# Redesigning a nanobody against a Spirosoma TumE family protein

A glutamate stands out on the first strand of this target, a toxin-antitoxin system TumE family protein from Spirosoma. Its acidic side chain sits between an isoleucine and a phenylalanine, in a stretch where polar and hydrophobic residues alternate.

Target sequence: MKLRIEFIDESVLYTNEYITSTIRKYAFQWQTASDSWLVRWDNVPHFPKIASFPHHRHDYRTGQEVVTDSFDVVLIDVLIYIGDQLQKA

Starting nanobody: QVQLQESGGGLVQAGGSLRLSCAASGTILSEYNNGWYRQAPGKEREFVATITDRGIKIYADSVKGRFTISRDNAKNTVYLQMNSLKPEDTAVYYCAVSSRGAILADGEVDYWGQGTQVTVSS

Predicted starting complex, target first:
């Protein structure tokens, strides 16, 4: 399932989930209205040293990519995170 | 007692535009999640768009950039503006209301409209 979610500050979340009986693959990409990347959550197995492997989070907001731990998030977890971030602004 | 009345469907050429309306009675739309589903002949009903009670807008990837959901609280009406229509958009479009979830699965829907036909000719 692929979605585009528009928030009150005009930022956007793009979702891509692929689910079978045995596999779940996901990517959640949060961007500004001008397509600048903010945060990405995914489980592509590129970071074997991350404690949460294969799950991880990319944060671009400082101008430099930072990859950190992330649990196996679903859409509602990501929406809560973004909602909290928007309220702090 | 909740009633949802869709209107604005019809026949349009590819590349054209239509605006669907869903007027509600027996409920206050702004207190719930409101959405649109569609069903083409021989296919399962599929999610199109939701506007949540908090104003978050959610779109299926197949319609992003072409469709816009909105709500007029004074008229208790939700709209779907459909631009750049394609033959693949041909379907019956249903208004949906839910107190649960973002209406991404039809099991989350509390109330359905009767549907309005949209036909896009090539």
């Amino acid at each position: 399932m692929k979605l585009r979610i528009e928030f009150i500050d005009e930022s956007v979340l793009y979702t891509n989930e692929y689910i079978t009986s045995t596999i779940r693959k996901y990517a959640f990409q949060w961007q500004t209205a001008s397509d600048s990347w903010l945060v990405r959550w995914d489980n592509v197995p590129h970071f074997p040293k991350i404690a949460s492997f294969p799950h991880h989070r990319h944060d671009y907001r400082t101008g430099q990519e930072v990859v950190t731990d992330s649990f196996d998030v679903v859409l509602i977890d990501v929406l809560i995170y973004i909602g909290d971030q928007l309220q702090k602004a | 007692q909740v009633q949802l009345q869709e209107s604005g469907g019809g026949l349009v050429q590819a590349g054209g535009s239509l605006r669907l309306s869903c007027a509600a009675s027996g409920t206050i739309l702004s207190e719930y999640n409101n959405g649109w589903y569609r069903q083409a002949p021989g296919k399962e009903r599929e999610f199109v768009a939701t506007i949540t009670d908090r104003g978050i807008k959610i779109y299926a990837d197949s319609v992003k950039g072409r469709f816009t959901i909105s709500r007029d609280n004074a008229k208790n009406t939700v709209y779907l503006q459909m631009n750049s229509l394609k033959p693949e958009d041909t379907a019956v479009y249903y208004c949906a209301v839910s107190s649960r979830g973002a209406i991404l699965a039809d099991g989350e829907v509390d109330y359905w409209g009767q549907g309005t036909q949209v036909t896009v000719s090539s």

Predicted structures underlie every statement about binding here, so both the complexes and the outcomes are computed rather than measured. Numbering is sequential along each chain, not by an antibody scheme.

The starting nanobody lies along that strand. Binder K57, Y59 and D61 form backbone hydrogen bonds with target E6, R4 and K2, respectively. Binder F47, I58 and L104 gather around target L3, while binder I56 rests on target F7 and binder K64 on target R4 and Y14. Every swap is made in the binder, and each candidate is built on the running best and compared with it.

## Y59V

Y59, in CDR2, pairs its backbone with target R4 and packs against target E6. Swapping it for valine produces weaker predicted binding, so the starting design stays. The candidate has no reliable placement on the target. Valine suits strands well, but it is probably too short to cover the surface that the ring covers.

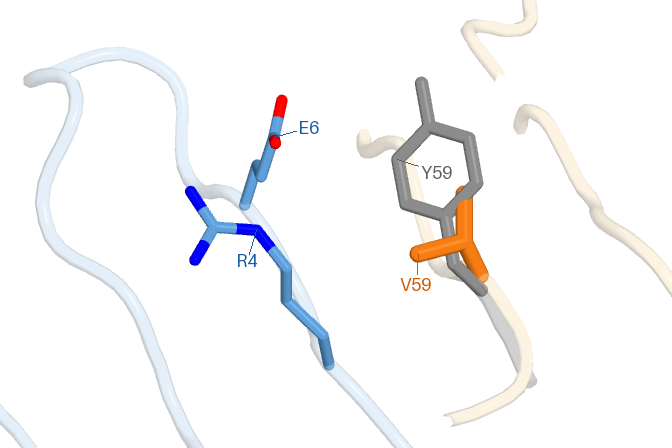
Y59V overlaid on the earlier pose beside target R4 and E6, with the old side chain gray, the new one orange and target residues blue. In every panel, a dashed line is a polar contact in that particular model; the text goes by what most predictions agree on, which may be fewer bonds.

## D53I/R54G

Neither of these CDR2 residues touches the target consistently. The pair of swaps is expected to leave the complex about as strong as before, and is not kept. I53 finds no lasting partner and G54 only grazes target I8, which suggests that both sit outside the main interface.

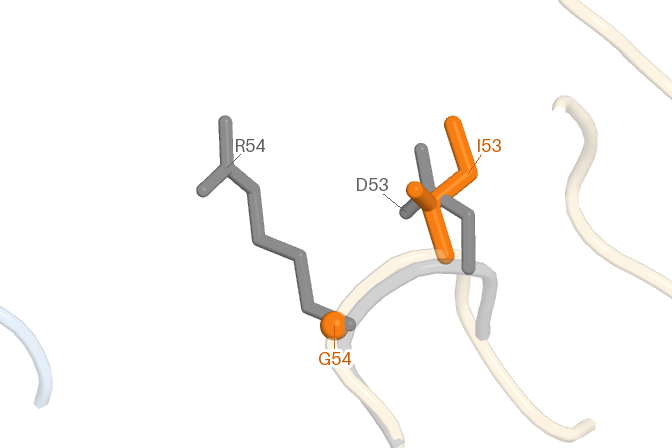
D53I/R54G, with no target residue close enough to be drawn.

## I58A

I58, in CDR2, nestles against target L3 and I5. With alanine here, predicted affinity declines from the running best, and the swap is dropped. No dependable binding mode emerges. A lone methyl group likely leaves a gap between these two hydrophobic target residues.

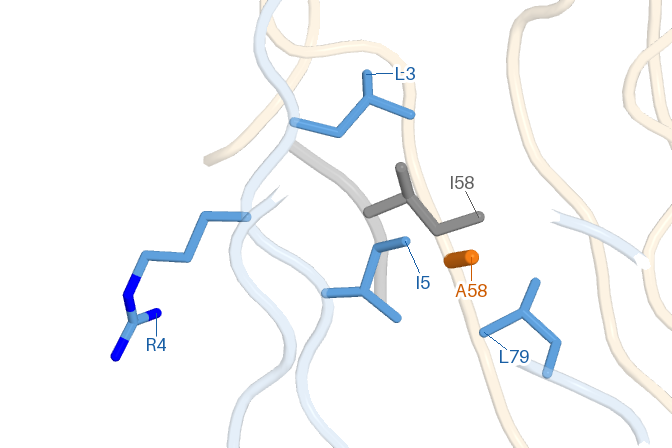
I58A near target L3, R4, I5 and L79.

## Y59P

This candidate puts proline in place of the tyrosine that bonds to target R4 and leans on target E6. The predicted result is weaker binding, so Y59 stays. The complex cannot be placed with confidence. Proline lacks both an aromatic ring and a backbone NH, and probably disrupts strand pairing as well as packing.

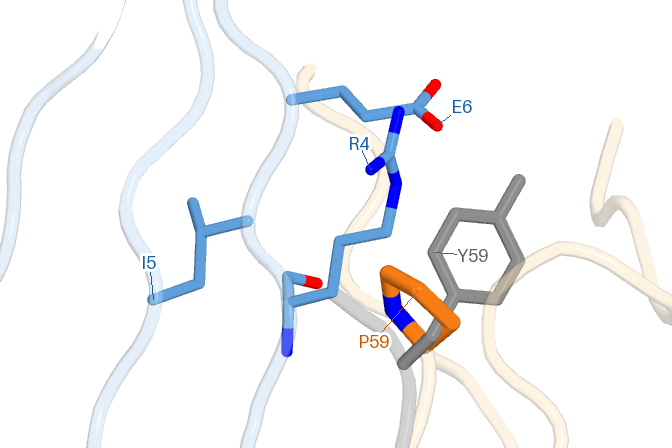
Y59P overlaid on the earlier pose beside target R4, I5 and E6.

## I58F

Here phenylalanine replaces the isoleucine lying against target L3 and I5. It is expected to weaken the complex, and I58 is retained. The binder's position again becomes uncertain. Since both a smaller and a larger side chain fare badly, this spot seems to select for size and shape as well as hydrophobicity.

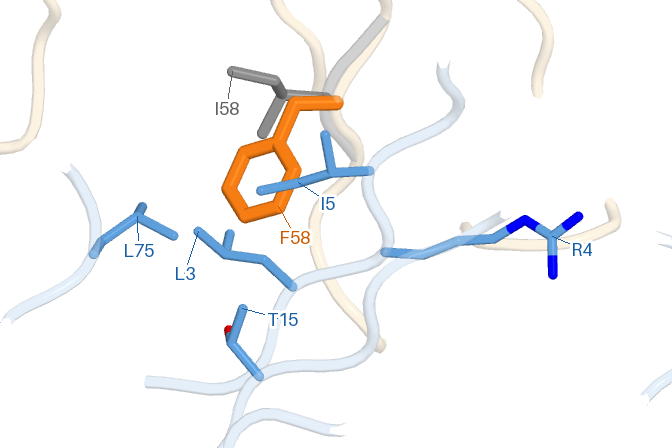
I58F near target L3, R4, I5, T15 and L75.

## Y59F

This swap removes only the hydroxyl from the tyrosine beside target R4 and E6. Predicted affinity improves, and the candidate becomes the running best. F59 keeps the backbone bond to R4 and the packing on E6, so the contacts do not explain the gain. Possibly the hydroxyl was being shielded from water without finding a partner.

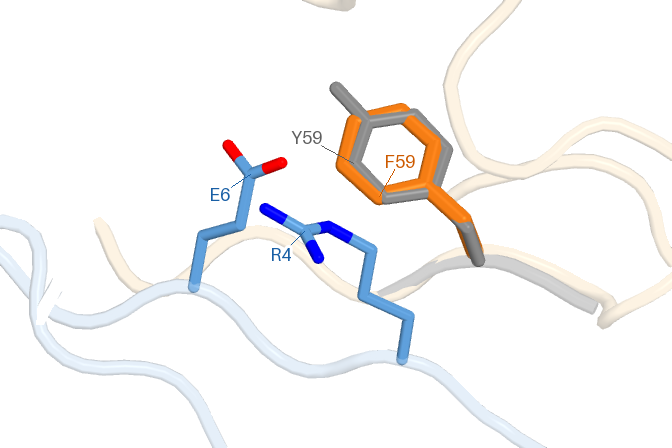
Y59F beside target R4 and E6.

## K57R

K57, in CDR2, holds target E6 through a backbone hydrogen bond. Arginine here produces tighter modelled binding, and is carried forward alongside F59. R57 keeps the backbone bond, and now also packs against E6 and forms a salt bridge with it. Its broad guanidinium group probably meets the carboxylate more readily than lysine's single amine does.

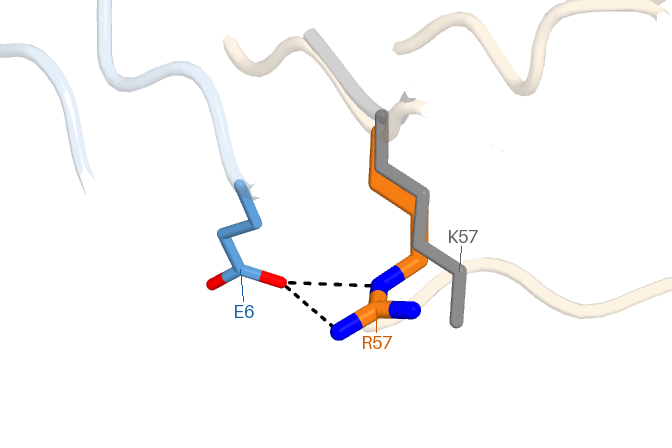
K57R beside target E6.

## I103L/A105R

I103 and A105 flank L104 in CDR3, and neither has a persistent target contact. These swaps are expected to leave the strength of the complex essentially unchanged, so the running best stands. L103 and R105 also fail to engage the target, which likely explains why even an added charge matters so little.

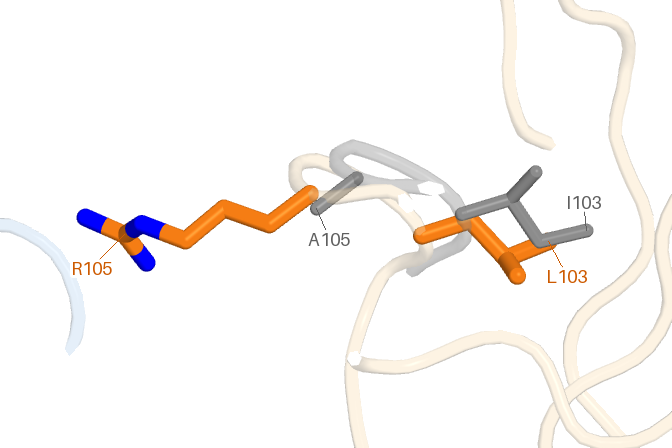
I103L/A105R, with no target residue close enough to be drawn.

## I56M/L104M

I56 in CDR2 rests on target F7, and L104 in CDR3 on target L3. With methionine at both, predicted affinity falls below the running best, and neither is kept.

M56 touches target I5 and L79 as well as F7, M104 still meets L3, and binder K64 regains the contact with target Y14 seen at the start. More contacts therefore need not mean a better design. Methionine's flexibility may carry a cost, but the loss cannot be assigned to either swap alone.

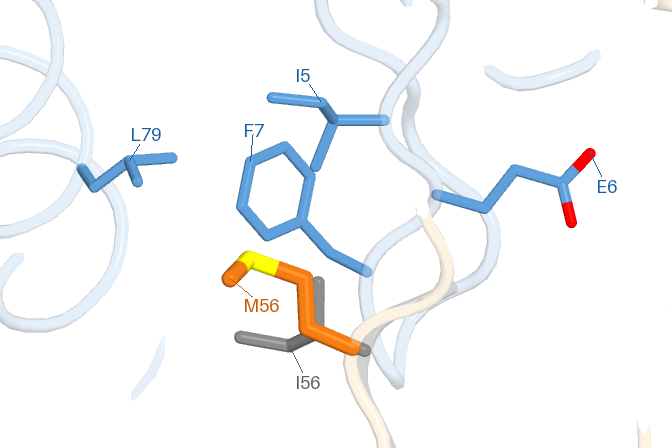
I56M near target I5, E6, F7 and L79.

## G55T

G55, in CDR2, just brushes target E6 and I8. Threonine gives weaker predicted binding, so glycine stays. T55 has no lasting target contact, and binder R57 loses its packing against E6. Glycine allows backbone angles that threonine resists, so the swap may reshape the loop leading into the paired strand.

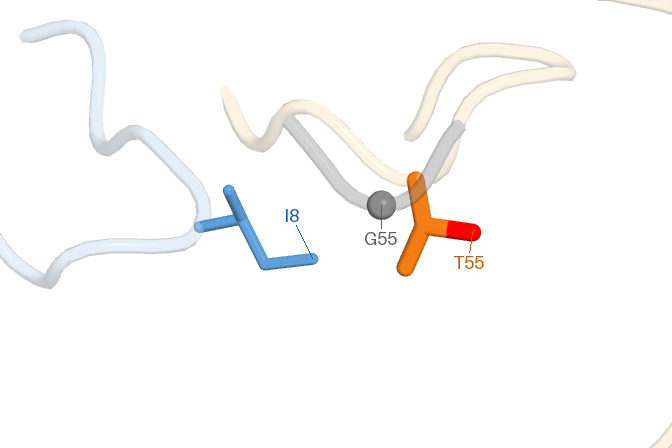
G55T near target I8.

## R57Q

R57 engages target E6 by backbone bonding, packing and a salt bridge. Glutamine is expected to weaken the complex greatly, and R57 remains. The prediction no longer settles on a trustworthy arrangement. Glutamine is shorter and neutral, whereas both lysine and arginine support a defined complex, so a long, positive side chain seems important opposite E6.

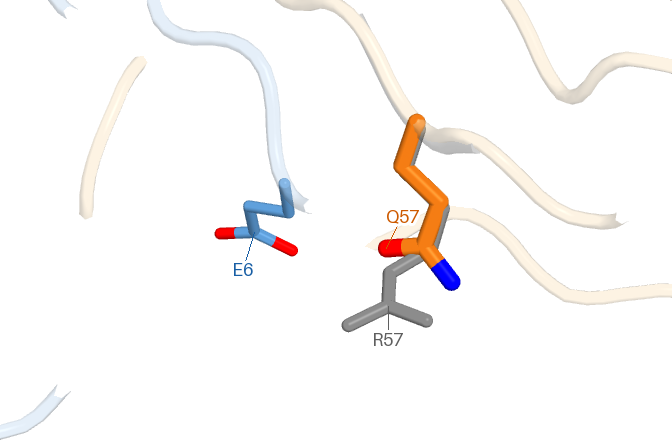
R57Q overlaid on the earlier pose beside target E6.

## F59L

F59 bonds to the backbone of target R4 and lies against target E6. With leucine, predicted affinity drops far below the running best, which is kept. No convincing docked structure results. Leucine is hydrophobic too, so what is missing is probably the ring's broad, flat face.

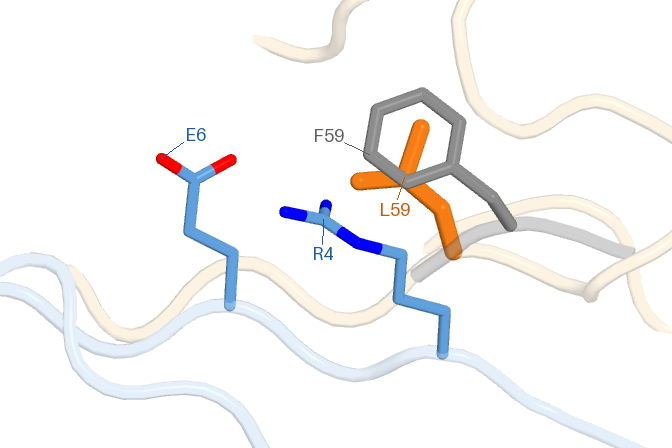
F59L beside target R4 and E6.

## I56T/R57K

I56 packs against target F7, and R57 forms the salt bridge to target E6. Together the swaps produce weaker computed binding, and both are discarded. T56 still touches F7, but K57 keeps only the backbone bond to E6. The earlier comparison of lysine with arginine suggests that this reversal accounts for at least some of the loss. Threonine's share is unknown.

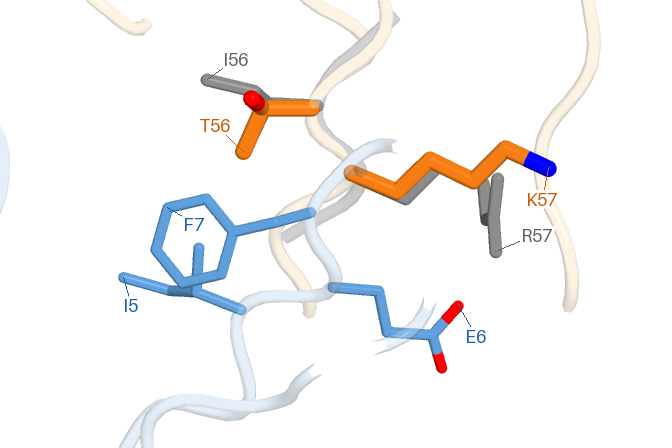
I56T/R57K near target I5, E6 and F7.

## F59H

Histidine takes the place of the phenyl ring beside target R4 and E6. The complex is expected to be much weaker, so F59 stays. The binder's placement becomes unreliable. Histidine's ring is smaller and more polar, which suggests that aromatic character alone is not enough.

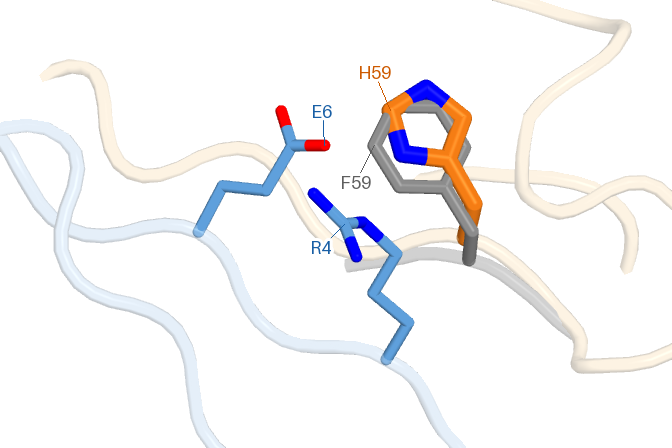
F59H overlaid on the earlier pose beside target R4 and E6.

## F59R

This candidate puts a positive charge where F59 packs on target E6 and bonds to target R4. Predicted affinity declines sharply, and the running best is unchanged. There is no credible binding geometry to inspect. Arginine might pair with E6, but it also gives up the ring and brings like charge close to target R4, either of which could hurt.

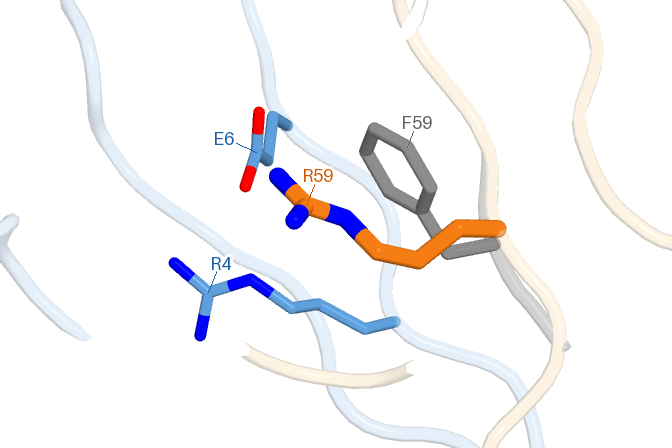
F59R overlaid on the earlier pose beside target R4 and E6.

## A102L/D106E

A102 and D106, both in CDR3, make no regular contact with the target. The swaps produce tighter predicted binding, and both are carried forward. L102 lightly touches the helical target residues L75 and L79, while E106 still has no steady partner. A little extra hydrophobic contact is a plausible reason, but neither swap is tested alone, so the credit belongs to the pair.

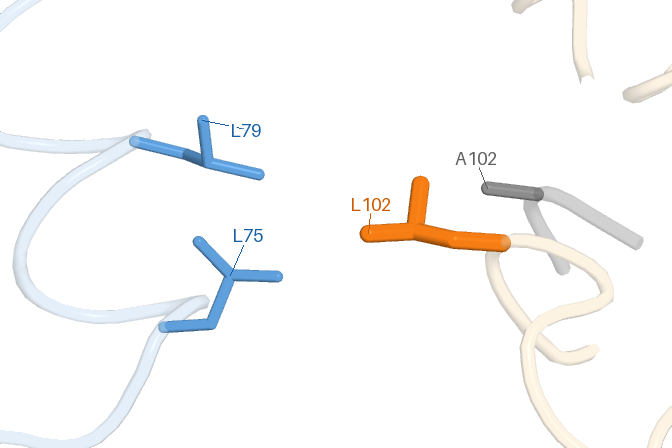
A102L near target L75 and L79.

## The resulting design

The best design overall carries K57R/Y59F/A102L/D106E. It is predicted to bind far better than the starting nanobody, although confidence in its modelled interface is only moderate.

Final sequence: QVQLQESGGGLVQAGGSLRLSCAASGTILSEYNNGWYRQAPGKEREFVATITDRGIRIFADSVKGRFTISRDNAKNTVYLQMNSLKPEDTAVYYCAVSSRGLILAEGEVDYWGQGTQVTVSS

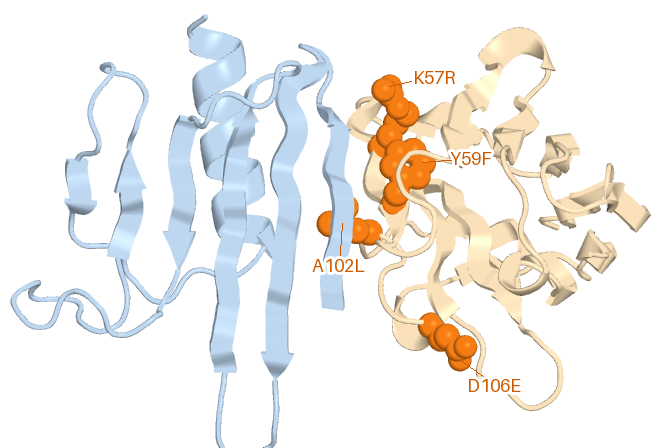
The whole final complex, with the target pale blue, the binder pale orange and the side chains that differ from the start as orange spheres.

## What this target wants from a binder

The predictions favor a binder that pairs with the target's first strand, with binder positions 57, 59 and 61 making backbone hydrogen bonds to target E6, R4 and K2. Position 57 does best with a long, positive side chain for E6, arginine ahead of lysine. Position 58 suits a medium-sized hydrophobic residue, isoleucine, against target L3 and I5. Position 59 prefers a six-membered aromatic ring, phenylalanine ahead of tyrosine.

Around this core, the favored design keeps binder G55, with I56 on target F7, F47 and L104 on target L3, and K64 on target R4. Binder L102 reaches toward target L75 and L79, though its predicted benefit is seen only together with E106.

The predictions argue against threonine at binder position 55, glutamine at 57, alanine or phenylalanine at 58, and valine, proline, leucine, histidine or arginine at 59. They also disfavor methionine at 56 and 104 together. The paired swaps tried at 53 and 54, and at 103 and 105, make little predicted difference.